The site on mycothiol acetyltransferase from Rhodobacterales posed a problem of mixed chemistry. A binder had to cover a helical surface of mostly small, nonpolar side chains while also accommodating a charged arginine, the exposed backbone of a glycine-rich loop and the target's N-terminus. The structures and outcomes described here are unverified computational predictions, not measurements.

The target sequence, possibly a single domain of the enzyme, was: MKNSVDPNAIVTRSAARSDVEQILSMVQALAHHHGDIPNVSTKSLERDIFGETPWIYALVAEVDGIAVGYAALCPMIKLEVGERGIDMHHLFVEAEFRGSGIGRRLINASIAKARELYCASMTVGTHPDNANAQAVYLACGFEQRHSLTPRFRIYL

The starting design, an 87-residue minibinder, was: SEEEKKRKRRNAAFAAIIITLEAFINGKVSKDVVLAKMKQIAKENAKDPEVQEATRKVQKAAKEAKGKEDAKAGFQEIANELADFLQ

In silico complex, binder last:
């Protein structure tokens, strides 16, 4: 099956303030797909993407000037070796635009952003039952890692 | 819908092909294992022409490769193409 989206119509770029409402819509769609109840808002996105102390880097994919996908990247640090890392927290493409390679374009743009930030590595997680996502990440050059280190949480 | 079910089955086959190719690229399986897996996937998806075409591309790339590094490059190109359908 050939993809219906012209590859030359796909543009990836950093998010701009004008994208906030569309990013909000896509984050809500991703949360709904996962069965989560979203509490994201334009205020929280403006704070965390564009504020004085940003918490994520966001990229968008456009088709004919319309944002139809995003990636959200969370900086990380391996302090003891002085190495930056970054985690791809979210990757989303609108349902009607899937199957056209937009997700792989966003992954590659995210890797390029990570290199620009001098990150030594990028991580991404997916559900263990999601063979499709696993195959895509492997094809993009990710390798599976295994960690059983316990993690603990306190609510603040 | 029946069309959505066919797409999901196709995509599962594509994922299995990609995973097998990446295992070869990373030195975890031989070319013979790849070819055996392609025959299995093709048999399990006999009615899906897109899966048939994908397995044939792998078989052709394996046959035409001029060495292991050429096979890896050909397999990576196929894996990239199939991955575009899975996102």
């Amino acid at each position: 099956m050939k993809n219906s989206v012209d590859p030359n119509a796909i543009v990836t770029r950093s998010a701009a303030r004008s994208d906030v409402e569309q990013i909000l819509s896509m984050v809500q769609a991703l949360a709904h797909h996962h069965g989560d109840i979203p509490n994201v808002s334009t205020k929280s996105l403006e704070r965390d993407i564009f504020g004085e102390t940003p918490w994520i880097y966001a990229l968008v994919a456009e088709v004919d000037g319309i944002a139809v996908g995003y990636a959200a990247l969370c900086p990380m640090i391996k302090l003891e070796v002085g190495e930056r890392g970054i985690d791809m927290h979210h990757l989303f493409v609108e349902a009607e635009f899937r199957g056209s390679g937009i997700g792989r374009r966003l992954i590659n743009a995210s890797i390029a952003k990570a290199r620009e930030l001098y990150c030594a590595s990028m991580t991404v997680g997916t559900h263990p039952d999601n063979a499709n996502a696993q195959a895509v990440y492997l094809a993009c050059g990710f390798e599976q890692r295994h960690s059983l280190t316990p993690r603990f949480r306190i609510y603040l | 819908s029946e069309e959505e079910k066919k797409r999901k089955r196709r995509n599962a086959a594509f994922a299995a092909i990609i995973i097998t190719l990446e295992a070869f690229i990373n030195g975890k399986v031989s070319k013979d294992v790849v070819l055996a897996k392609m025959k299995q996937i093709a048999k399990e998806n006999a009615k899906d022409p897109e899966v048939q075409e994908a397995t044939r591309k792998v078989q052709k790339a394996a046959k035409e490769a001029k060495g292991k590094e050429d096979a890896k490059a050909g397999f990576q190109e196929i894996a990239n193409e199939l991955a575009d359908f899975l996102q």

At the start, the binder's helix 1 laid I18 and I19 against target A135, and E22 against target L138 and A139. Helix 4 and the terminal Q87 ran from target A139, past V136 and R104, to the target's G99–G101 loop. Binder E50, on helix 3, and F85, on helix 4, met the target's N-terminus.

Following E22M, the binder was predicted to bind the target more strongly than the starting design did. Both the glutamate and the methionine at this helix 1 position rested against target L138 and A139. Those side chains offer nothing to a carboxylate, so a flexible, nonpolar methionine probably covered them at a lower cost in lost hydration. This design became the running best.

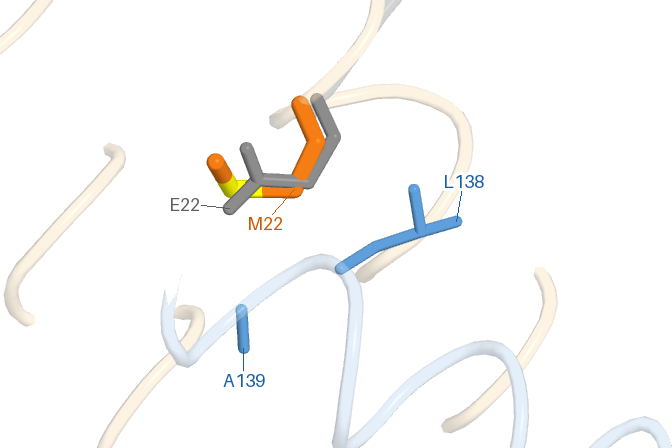
E22M is shown beside target L138 and A139, with the old side chain gray, the new one orange and the target's residues blue. Each close-up shows one of several predicted models, with close polar atoms joined by dashes; the discussion ignores those that don't recur across predictions.

From what the model said, A83W likely diminished binding greatly. Binder A83, on helix 4, had sat against target V136, and with tryptophan there the complex could not be placed reliably. The likely reason was steric, since a space suited to a methyl group would hardly admit an indole ring without pushing the helix away. Alanine was retained.

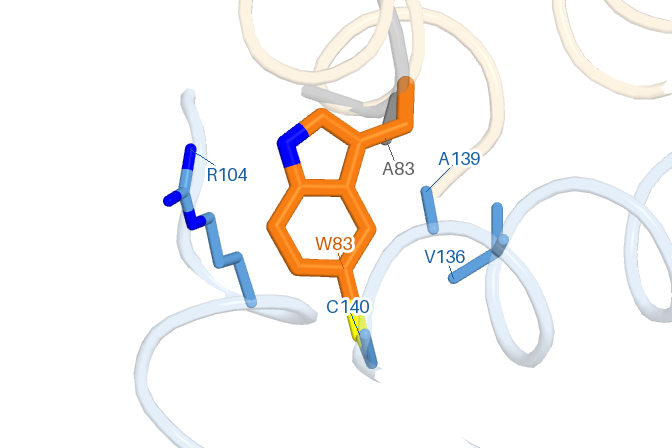
A83W is shown with target R104, V136, A139 and C140.

As for the D84Q variant, it was predicted to bind worse than the running best. On helix 4, D84 had formed a salt bridge with target R104 and backbone hydrogen bonds with target S100 and G101. Glutamine kept the interactions with G101 but lost the salt bridge and the bond to S100. Binder N80 gained a hydrogen bond to target R104, apparently too little to replace the charge pairing, and D84 stayed.

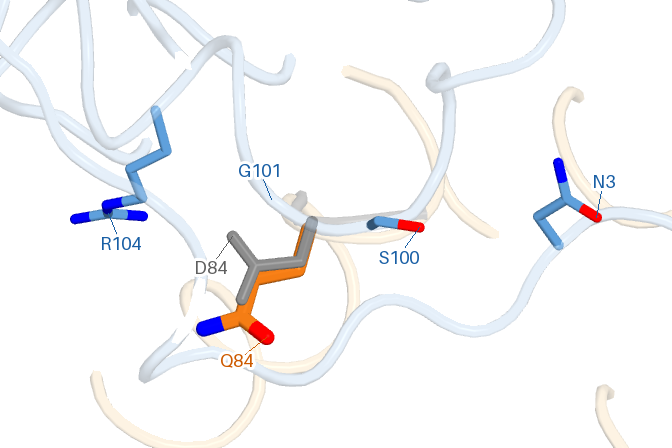
D84Q is shown with target N3, S100, G101 and R104.

For the L82E variant, binding was expected to be far weaker than the running best's. The helix 4 leucine had leaned against target M1, whereas the variant had no dependable bound arrangement. A carboxylate is a poor partner for a methionine side chain, and it may also have disturbed the packing of the binder's own helices. The substitution was dropped.

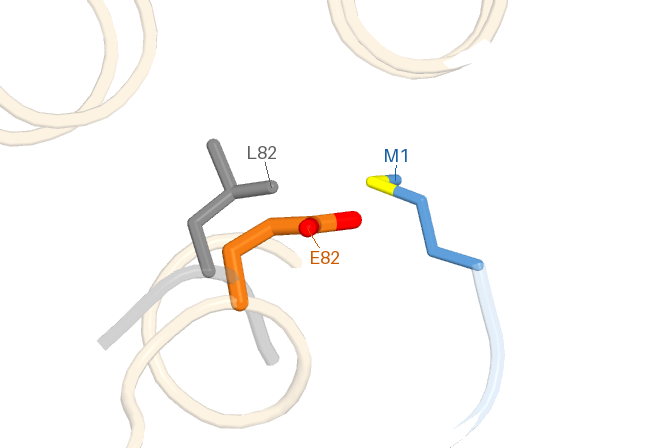
L82E is shown near target M1, with the variant laid onto the earlier design's pose.

Following A12S, L21M, E50D and R56K together, predicted binding to the target was enhanced. On helix 1, position 12 only grazed target N132 as either alanine or serine. Neither position 21 on that helix nor position 56 on helix 3 had a lasting target contact before or after. Shortening E50 to aspartate removed its contact with target M1 in this model. The contacts did not explain the gain, and no single substitution could be credited. All four passed into the running best.

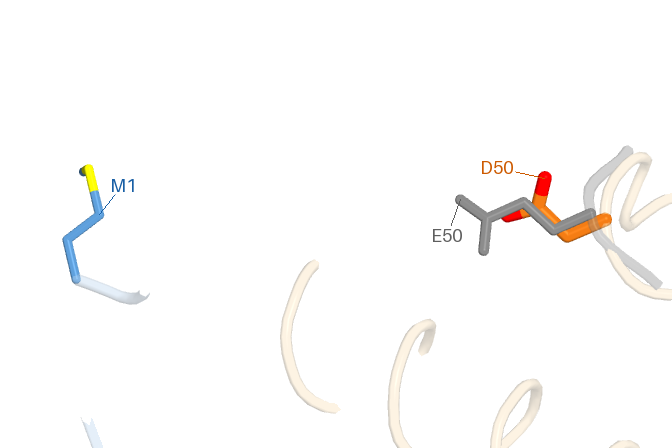
E50D is shown beside target M1.

What I18V did to modelled binding was leave it about as it was. Valine, one carbon smaller but likewise branched and nonpolar, still reached target A135 from helix 1. The extra carbon of isoleucine therefore seemed to contribute little against so small a partner. The running best kept I18.

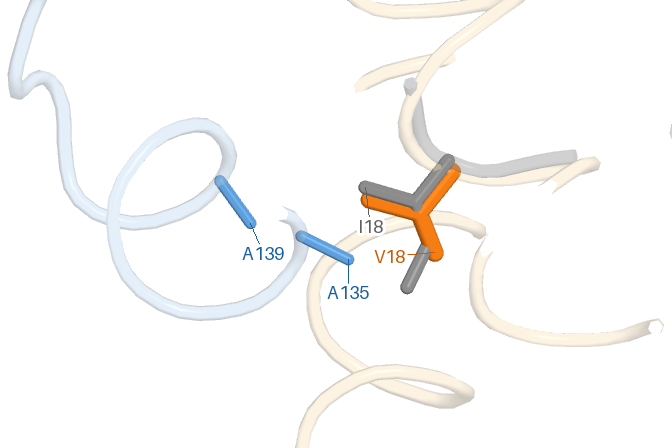
I18V is shown with target A135 and A139.

Following Q87L, the binder was predicted to bind the target more strongly. At the binder's C-terminus, glutamine had lain against target L91, G103 and V136, with a backbone hydrogen bond to target G99. Leucine preserved that bond and settled against target A133 and V136. These largely nonpolar surroundings plausibly suited a hydrocarbon better than an amide whose polar groups needed partners. L87 was carried forward.

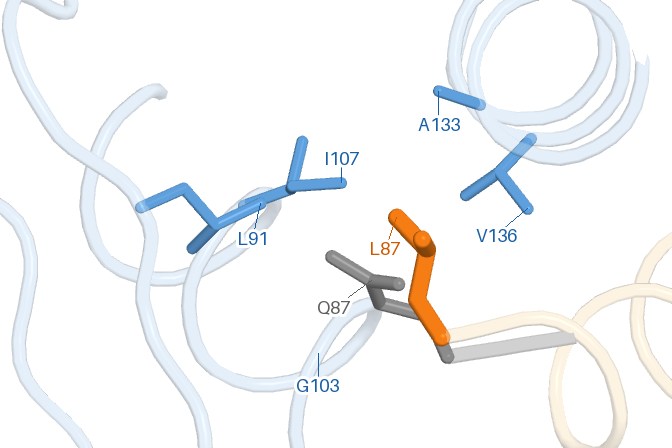
Q87L is shown with target L91, G103, I107, A133 and V136.

According to the model, combining M22E, L82W, L86I and L87M likely diminished binding severely. In the running best, M22 had covered target L138 and A139, L82 had met target M1, L86 had touched target N132 and V136, and L87 had lain against target A133 and V136. The variant yielded no trustworthy complex in which to read new contacts. M22E reversed an earlier gain, while the bulky tryptophan or the β-branched isoleucine could have upset the fit of helix 4. Their effects could not be separated, and none of the four was kept.

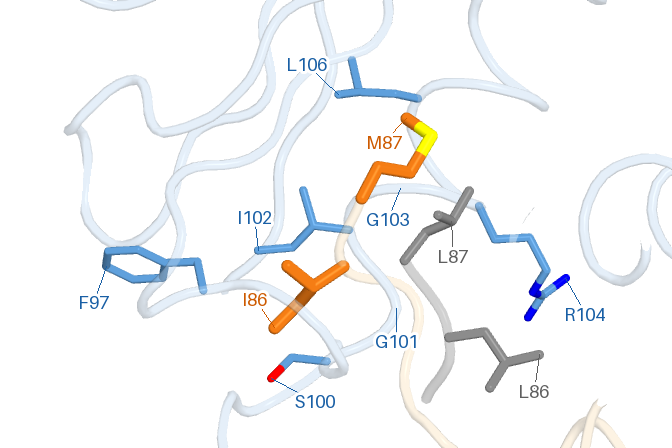
L87M and L86I are shown with target F97, S100, G101, I102, G103, R104 and L106, with the variant laid onto the earlier design's pose.

The variant with F14D, D50E, A79I and L87M came out as a far worse predicted binder. In the running best, helix 1's F14 and, by now, D50 both lay against target M1, and neither replacement held that contact. On helix 4, I79 pressed against target A139, which alanine had only brushed. M87 reached target L91 and G103 as well as A133 and V136, and its backbone hydrogen bond moved from target G99 to G103.

Elsewhere, binder M22 and Q76 lost their hold on target A139, and binder A83 left target V136. The larger residue at 79 may have wedged the surfaces apart, and aspartate at 14 put a charge where a ring had been, but neither cause was isolated. The running best was unchanged.

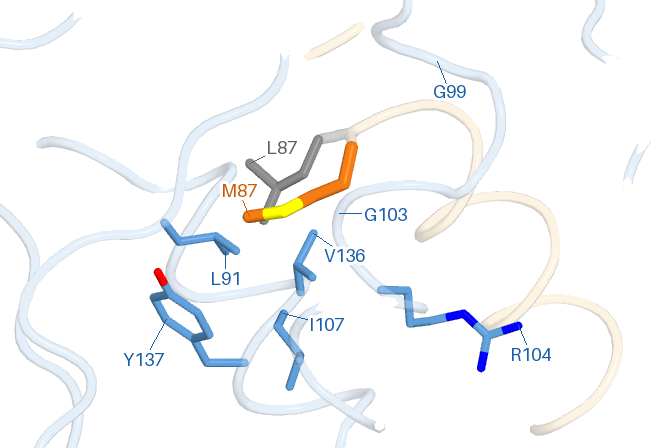
L87M is shown with target L91, G99, G103, R104, I107, V136 and Y137.

For the Q76V variant, the expectation was weaker binding than the running best's. From helix 4, Q76 had made a hydrogen bond to the backbone of target A139. Valine, shorter and without a polar group, made no persistent target contact. Losing that bond was the simplest explanation, and glutamine stayed.

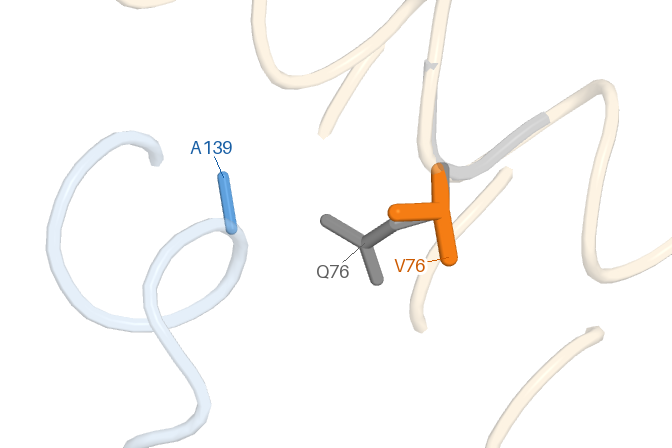
Q76V is shown beside target A139.

Following F85K, computed binding to the target was reduced. Near the end of helix 4, the phenylalanine had spread across target M1, K2 and N3, whereas lysine only skimmed target G99. Binder F14 and D50 also lost target M1, and binder L87 lost target A133. This suggested that the ring helped hold the target's N-terminus where other binder residues could reach it. F85 was retained.

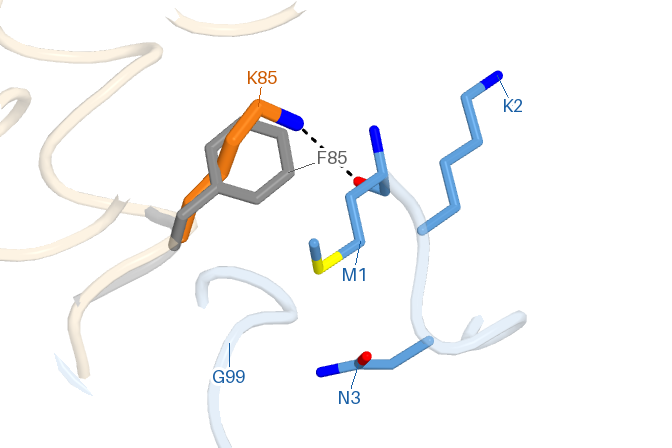
F85K is shown with target M1, K2, N3 and G99.

The effect of D50E alone was to leave predicted binding roughly unchanged. Aspartate on helix 3 had rested against target M1, and the longer glutamate made only glancing contact. That interaction thus seemed to matter little, which also made E50D a doubtful source of the earlier four-substitution gain. D50 remained.

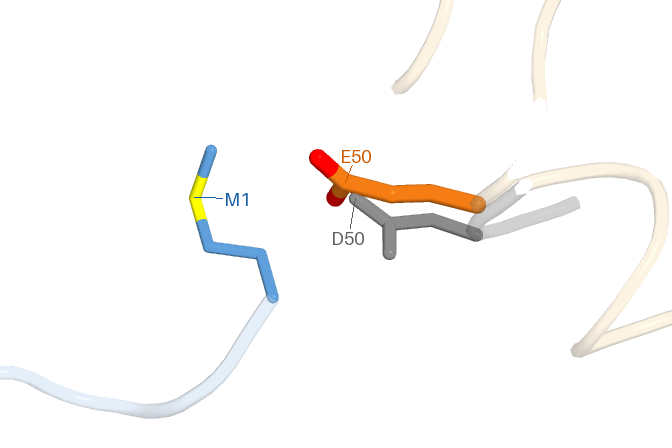
D50E is shown beside target M1.

Following A15L, the binder was predicted to bind the target far more weakly. On helix 1, alanine had been just within reach of target A131, N132 and A135, and leucine made fuller contact with A131 and A135. The contacts alone did not explain the loss. Possibly the helices approached too closely here to take a larger side chain without strain. Alanine was kept.

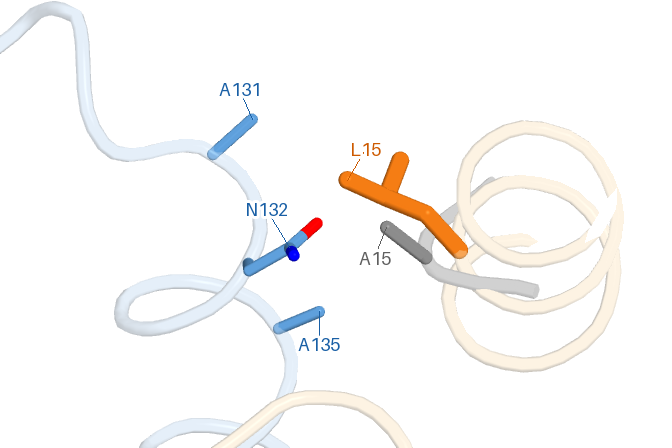
A15L is shown with target A131, N132 and A135.

The model indicated that E2D, I18T, F85K and L87F together likely diminished binding. Binder position 2, on helix 1, had no stable target contact in either form, and T18 still met target A135. K85 again gave up target M1, K2 and N3, while binder F14 and D50 lost target M1. F87 lay against target L91, F92, V93 and G103, without leucine's backbone bond to target G99 or its contacts with A133 and V136. F85K had been unfavorable alone and could account for the decline, leaving the other effects unresolved. None was carried forward.

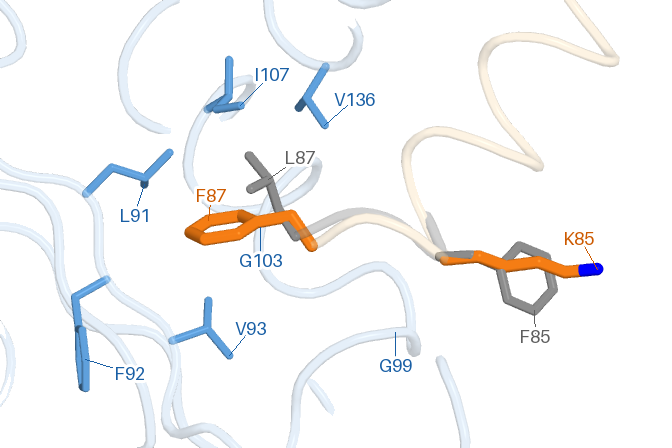
L87F and F85K are shown with target L91, F92, V93, G99, G103, I107 and V136.

As for the E53F variant, it was predicted to bind about as well as the running best. This helix 3 position stayed at the fringe of target M1 with either side chain. The ring apparently found too little surface to bury there, and E53 was retained.

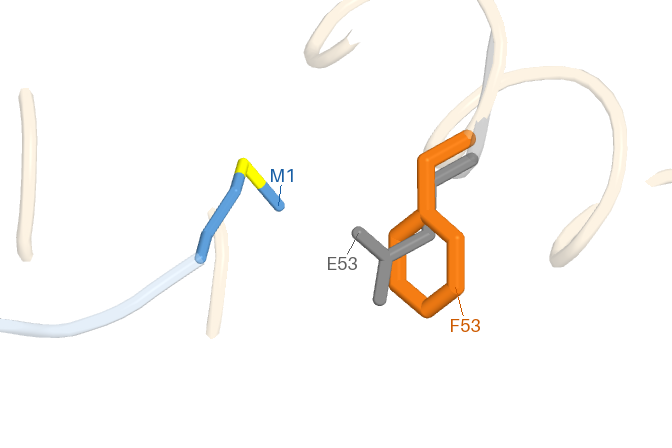
E53F is shown beside target M1.

For the F85L variant, binding was expected to be weaker than the running best's. Like lysine, leucine lost target M1, K2 and N3 and merely brushed target G99. Binder D50 also parted from target M1, and binder L87 from target A133. Nonpolar character alone thus seemed insufficient at this helix 4 position, where the reach and flat face of phenylalanine probably mattered. F85 stayed.

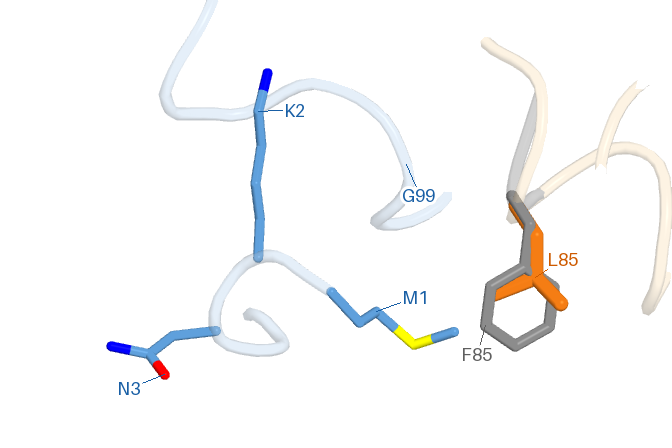
F85L is shown with target M1, K2, N3 and G99.

Following A54V, predicted binding to the target was essentially unaltered. Alanine and valine on helix 3 each made only marginal contact with target M1, so the added bulk appeared neither to fill a gap nor to cause a clash. The running best kept A54.

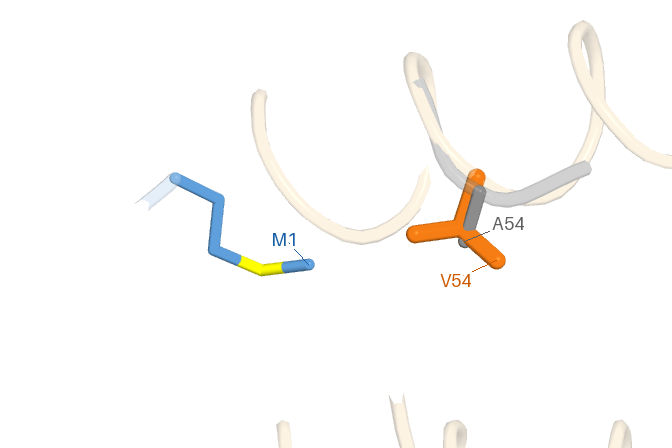
A54V is shown beside target M1.

The best design overall was the one produced by Q87L, carrying A12S, L21M, E22M, E50D, R56K and Q87L. It was predicted to bind far better than the starting design, and its interface was modelled with confidence.

Its sequence was: SEEEKKRKRRNSAFAAIIITMMAFINGKVSKDVVLAKMKQIAKENAKDPDVQEATKKVQKAAKEAKGKEDAKAGFQEIANELADFLL

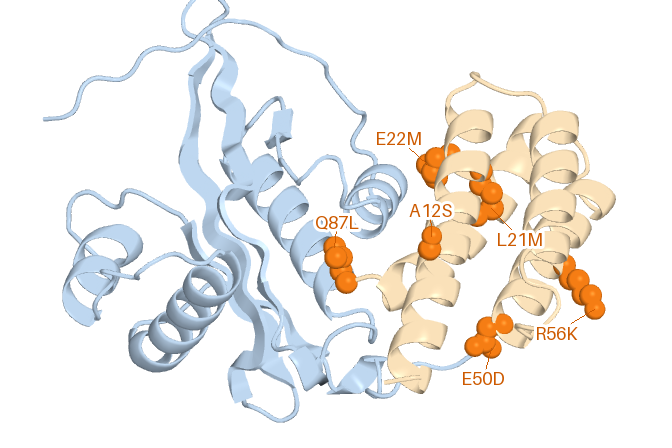
The whole final complex is shown with the target pale blue, the binder pale orange and the side chains that differ from the start as orange spheres.

Taken together, the predictions favored medium-sized nonpolar side chains against the target's helical surface: methionine at binder position 22 over target L138 and A139, and leucine at 87 against target A133 and V136. Binder I18, I19 and L86 completed that face, with valine serving about as well at 18. At the target's N-terminus, the predictions preferred phenylalanine at binder position 85 and leucine at 82. Binder F14 also lay there, though it was never changed alone. The polar residues worth keeping had specific partners, with binder D84 pairing with target R104 and binder Q76 bonding to the backbone of target A139. The binder's backbone at 84 and 87 also bonded to the target's glycine-rich loop.

Single substitutions at binder positions 50, 53 and 54 made little predicted difference. The changes to avoid, according to the predictions, were large side chains in place of the alanines at 15 and 83, a negative charge at 82, loss of the ring at 85, and removal of the hydrogen-bonding side chain at 76 or the charge at 84.